Side-chain choices for a minibinder against human bone morphogenetic protein 3

One leucine on a strand of human bone morphogenetic protein 3 does double duty at this site: its backbone pairs with a strand of the 84-residue minibinder, while it also packs against one of the binder's helices.

Target sequence: QWIEPRNCARRYLKVDFADIGWSEWIISPKSFDAYYCSGACQFPMPKSLKPSNHATIQSIVRAVGVVPGIPEPCCVPEKMSSLSILFFDENKNVVLKVYPNMTVESCACR

Starting binder: QSSRFKSPSAQLAARIVERLLEAADKPGATVRLSEEEAEALKSAARASKGGSGVEQWEYFIAKAKERGKDEMVEILENILKRLQ

In silico complex, binder last:
């Protein structure tokens, strides 16, 4: 039996620092919404999957079948945002650092 | 900044919070606190829990809310819980 794969989209993921064993040194936040991208970038790709021109061509070449072994484009983060983390460094100093690319805001086929 | 709070320790804590608020808008920013700065912040948090510094900590949270910095409000609340 055939089941249609889900399209590329942003999926929910909450990261709790206690679950990954970092709660001893991270003061804040205790958790954050990271999200992730998953799903298929199937031919033909609608514009809602936000394909690059390269991904569009790759998808067409795969569908035509003249070159074997060409994979589908990948579902990956497009826009990301930062997260401010307050923590103890290895010398037990208190540090605030703004880490870029911690949260996925949108996904695209690339 | 403001001299709303009179003790040197309370004034230092206020300056630290202002630095943290400013840095939180800048991706890649880093603020590293000295031992004196960390102790001032811990002292303000302890005073808040004991009741004597409640006005100062409420002021910090209000400033963060005024700037629309919900992430920073969470940080200030977690300082009260964790920096003792």
């Amino acid at each position: 039996q055939w089941i249609e794969p889900r399209n590329c989209a942003r999926r929910y993921l909450k990261v709790d620092f206690a679950d990954i064993g970092w709660s001893e040194w991270i003061i804040s936040p205790k958790s954050f919404d990271a999200y992730y991208c998953s799903g298929a970038c199937q031919f033909p790709m609608p514009k809602s999957l936000k394909p690059s021109n390269h991904a569009t061509i790759q998808s067409i070449v795969r569908a035509v079948g003249v070159v074997p072994g060409i994979p589908e484009p990948c579902c990956v983060p497009e826009k990301m945002s930062s997260l401010s983390i307050l923590f103890f460094d290895e010398n037990k100093n208190v540090v605030l650092k703004v880490y870029p690319n911690m949260t996925v805001e949108s996904c695209a086929c690339r | 900044q403001s001299s709303r709070f009179k003790s040197p320790s309370a004034q230092l804590a206020a300056r630290i919070v202002e630095r943290l608020l400013e840095a939180a808008d800048k991706p890649g920013a880093t603020v590293r606190l000295s031992e004196e700065e960390a102790e001032a912040l811990k002292s303000a948090a302890r005073a808040s829990k004991g009741g004597s510094g409640v006005e100062q900590w409420e002021y910090f949270i209000a400033k963060a809310k005024e700037r629309g910095k919900d992430e920073m409000v969470e940080i200030l609340e977690n300082i009260l819980k964790r920096l003792q």

That leucine is target L96. Binder residues 28 to 33 run alongside it, making backbone hydrogen bonds to target V94, L96 and V98. The binder's fourth helix lies across target S84, L86 and F88 and the target loop from S23 to P29. All structures here are predictions, and every change in binding is computed from them, not measured. Each round is compared with the parent sequence, meaning the best design so far.

Round 1. V31→L, in the binder's strand, ranks about level with the parent sequence and is not kept. Both residues make the same backbone hydrogen bond to target L96, which probably explains why an extra side-chain carbon matters little.

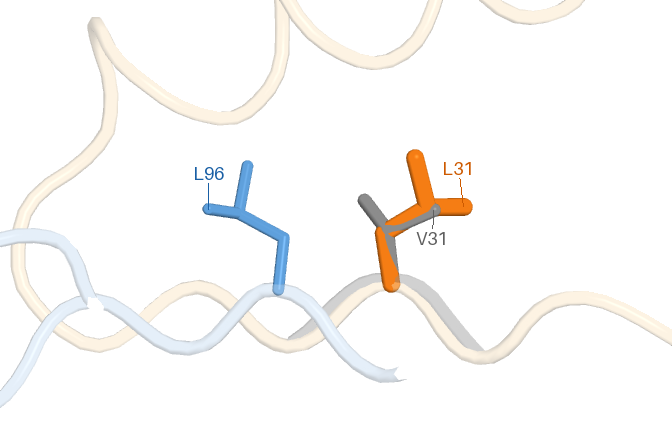
V31→L beside target L96, with the old side chain in gray, the new one in orange and the target in blue. The close-ups each come from a single predicted structure, whose polar contacts are dashed; the text counts only contacts that most of the models share.

Round 2. P27→N, in the loop before that strand, ranks lower, so proline stays. Proline only grazes target S82 and V98, whereas asparagine hydrogen-bonds to S82. The added bond does not explain the drop; losing proline's rigidity might contribute.

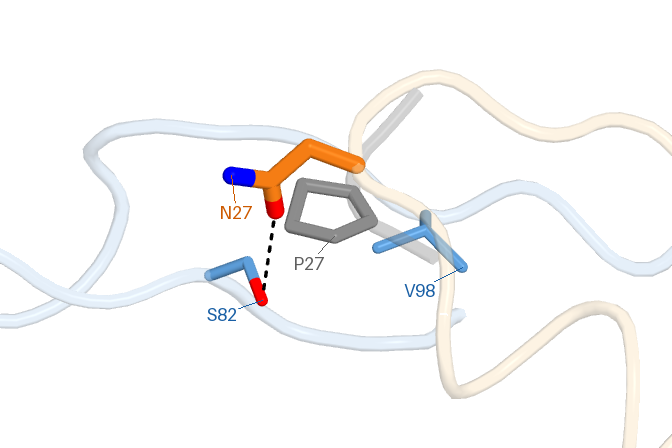
P27→N with target S82 and V98.

Round 3. A29→G leaves the ranking essentially unchanged and is set aside. Glycine keeps this strand position's backbone hydrogen bond to target V98, so the methyl group seems dispensable. Binder G28 and R82 lose hydrogen bonds to target V98 and S23, respectively, at no evident cost.

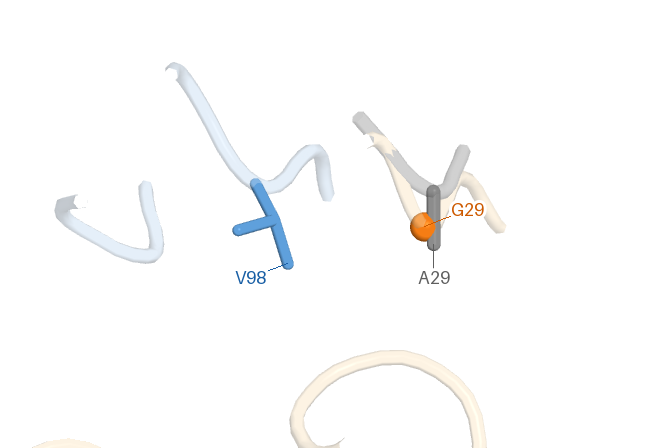
A29→G with target V98.

Round 4. L20→F, in the first helix, is expected to enhance affinity greatly. Leucine rests against target L96 alone, while phenylalanine reaches both L86 and L96. The larger ring likely covers this hydrophobic patch more completely. This variant becomes the parent sequence.

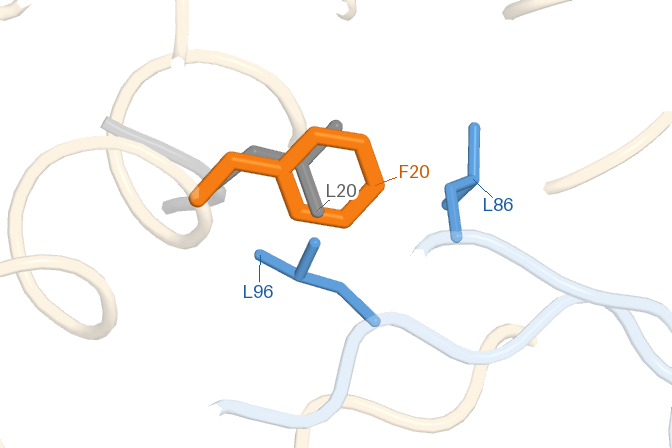
L20→F with target L86 and L96.

Round 5. F20→L with P27→E ranks far lower, and neither is kept. Binder position 20 loses its reach to target L86, and position 27 trades contact with target S82 for P100. Binder K81 also comes close to the like-charged target K30. Round 4 makes the missing ring the leading suspect, though this pair alone cannot separate the substitutions.

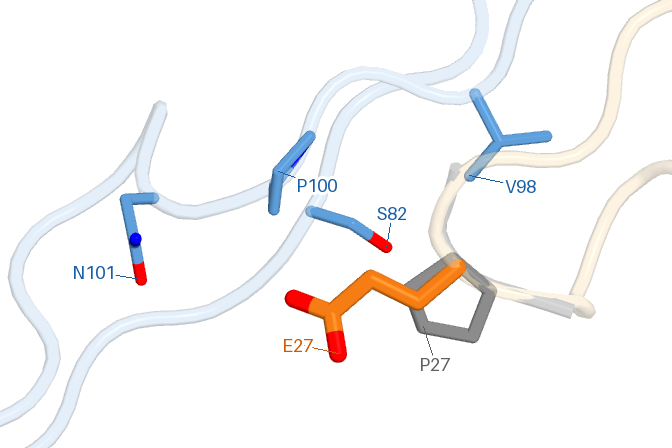
P27→E with target S82, V98, P100 and N101.

Round 6. P27→E alone ranks on a par with the parent sequence, which stays as it is. Glutamate keeps the contact with target S82 and adds P100. This points to F20→L as the main cost in round 5. It also shows that proline is not essential, so lost rigidity is at best a partial account of round 2.

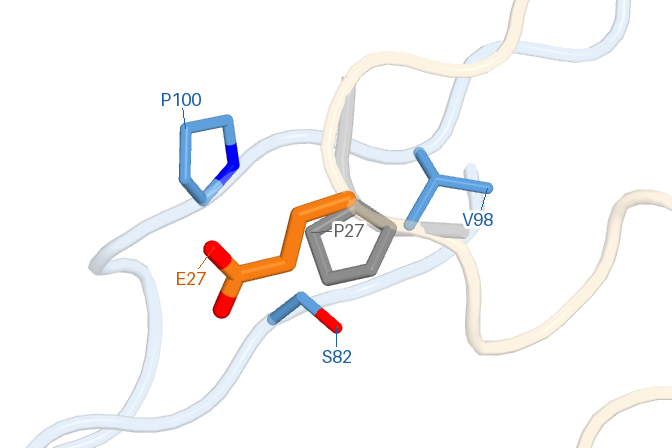
P27→E with target S82, V98 and P100.

Round 7. Together, A29→E and E71→L are expected to reduce affinity sharply, and both are dropped. Binder E29 keeps the backbone bond to target V98 and adds packing there. In the fourth helix, L71 touches target P29, L83 and S84 but cannot make glutamate's hydrogen bonds to the S84 side chain and backbone. Losing those is a plausible cause, although neither substitution is tested alone.

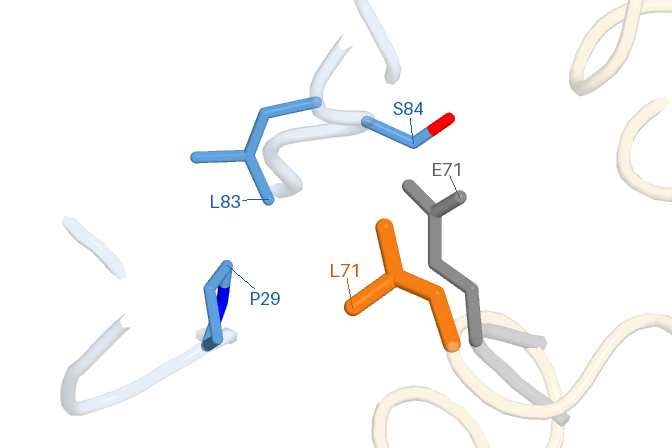
E71→L with target P29, L83 and S84.

Round 8. L33→I, just past the binder's strand, ranks much lower and is discarded. Isoleucine retains both the backbone bond and the packing with target V94. Elsewhere, binder R32 loses its salt bridge to target D89, and binder L83 loses contact with target F88. Branching closer to the backbone may shift how the binder sits.

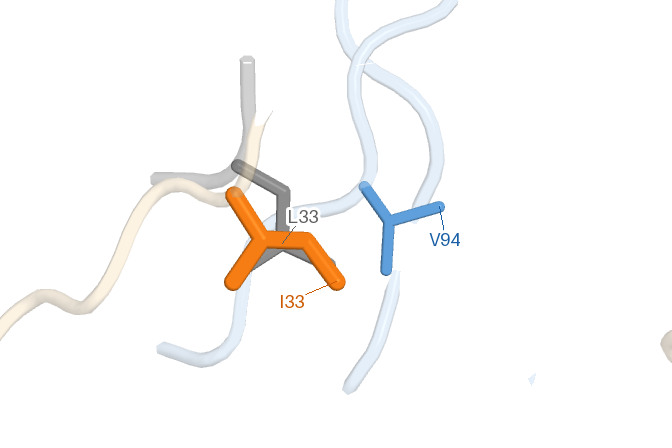
L33→I with target V94.

Round 9. F20→R combined with R82→Y ranks far below the parent sequence and is not carried forward. Beforehand, F20 covers target L86 and L96, and binder R82 hydrogen-bonds to the backbone of target S23 and I26. The variant cannot be placed reliably on the target, so its contacts are unknown. A charge on the hydrophobic patch or the loss of arginine's hydrogen-bond donors at 82 could each be responsible.

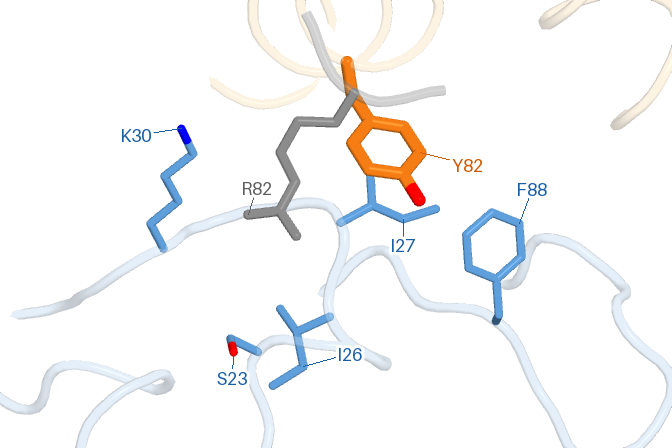
R82→Y with target S23, I26, I27, K30 and F88.

Round 10. L33→A is expected to reduce affinity by a wide margin, so leucine remains. Alanine still bonds to the backbone of target V94 and touches that residue, leaving the loss unexplained by its own contacts. A methyl group may simply fill too little space. As in rounds 5 and 8, binder K81 approaches target K30, which could add repulsion.

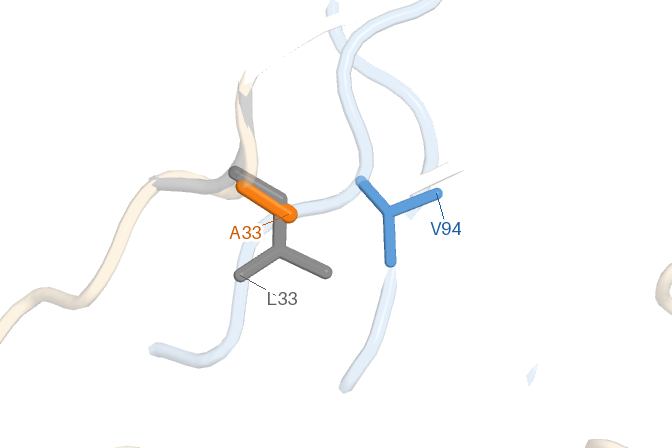
L33→A with target V94.

Round 11. With G28→D and N78→E, the design ranks much lower, and the parent sequence stands. Binder D28 touches target P100 but gives up glycine's backbone bond to target V98. Binder E78 still lies against target S28, without asparagine's hydrogen bond. Both the strand and the fourth helix thus lose a polar contact, and either could matter, despite a new bond from binder T30 to target K97.

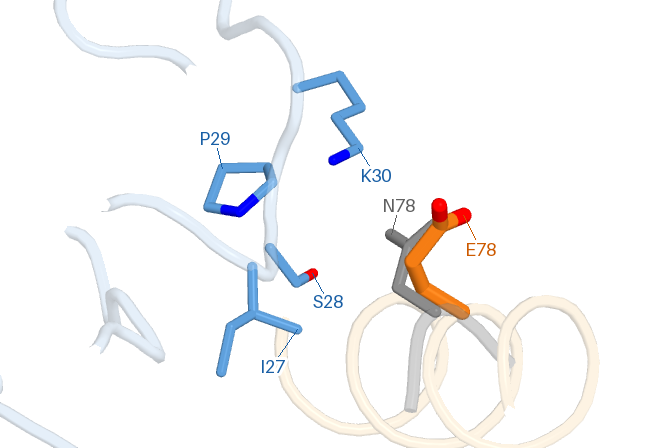
N78→E with target I27, S28, P29 and K30.

Round 12. N78→D ranks slightly higher and gives the new parent sequence. Aspartate is about the size of asparagine and preserves both the hydrogen bond and the packing with target S28. The unchanged contacts do not explain the small gain, though attraction to nearby target K30 is possible.

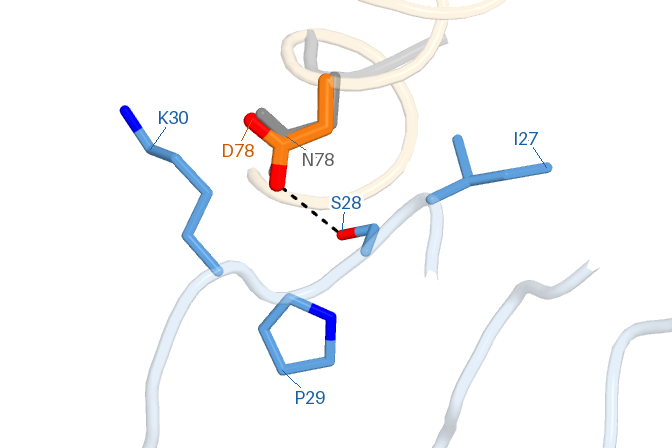
N78→D with target I27, S28, P29 and K30.

Round 13. A24→M with D78→N is expected to enhance affinity slightly, and both are carried forward. In the first helix, alanine hardly reaches target S84 and V98, while the longer methionine settles against S84. Binder N78 keeps the bond to target S28, though binder I75 loses contact with target S84 and L86. This design differs from the round 4 design only by M24, so its modest edge over that one can be assigned to methionine, perhaps through fuller packing.

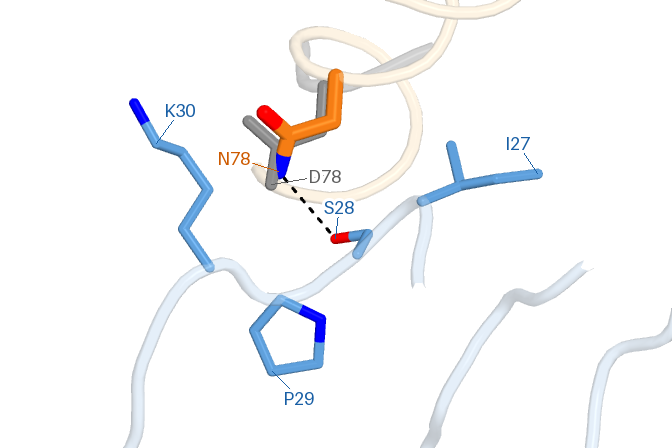
D78→N with target I27, S28, P29 and K30.

Round 14. L33→W ranks far lower and is not adopted. Leucine pairs with and packs against target V94, but the tryptophan variant yields no trustworthy model of the complex. The indole may be too bulky. Taken with isoleucine and alanine, this suggests that the position depends on leucine's particular size and shape.

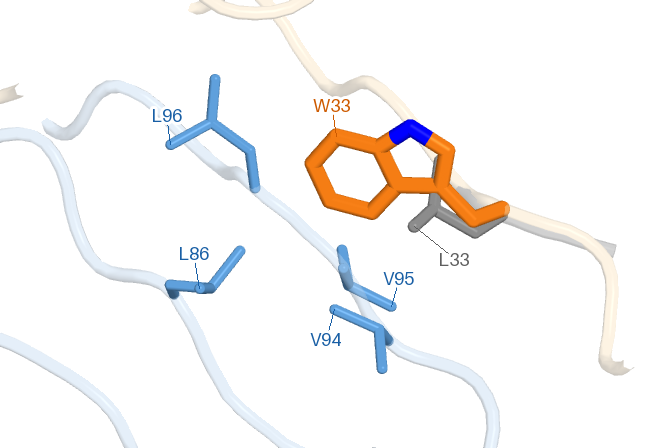
L33→W with target L86, V94, V95 and L96.

The best design overall comes from round 13. It carries L20→F and A24→M and ranks far higher than the start, with a confidently predicted interface.

Final binder: QSSRFKSPSAQLAARIVERFLEAMDKPGATVRLSEEEAEALKSAARASKGGSGVEQWEYFIAKAKERGKDEMVEILENILKRLQ

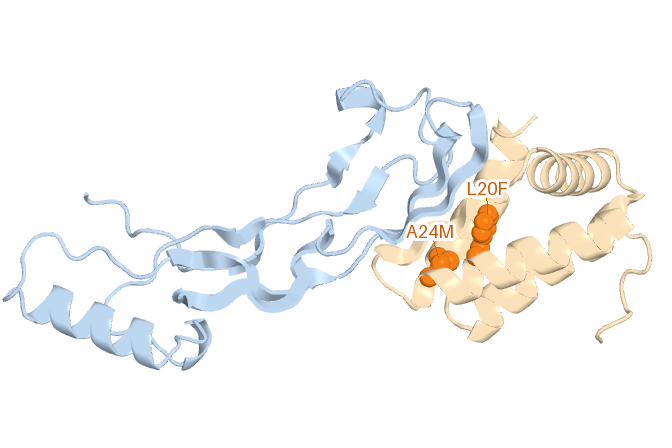
The final complex, with the target in pale blue, the binder in pale orange and the side chains from L20→F and A24→M as orange spheres.

For this target, the predictions favor a binder strand paired with the backbone of target V94, L96 and V98, backed by well-fitted hydrophobic side chains. The clearest preferences are phenylalanine at binder position 20, spanning target L86 and L96, and leucine at 33 against target V94. Methionine at 24 adds a little.

The favored polar contacts are binder R32 with target D89, binder E71 with target S84, a short asparagine or aspartate at binder 78 with target S28, and binder R82 with the target loop's backbone, although their individual contributions are not isolated. On the binder, glutamate at 27, glycine at 29 and leucine at 31 are each tolerated.

The predictions argue against returning to leucine at 20, putting asparagine at 27, or making 33 smaller, bulkier or β-branched. On the weaker evidence of paired substitutions, they also discourage a charge at 20 and replacements that give up the hydrogen bonds of binder positions 28, 71, 78 and 82.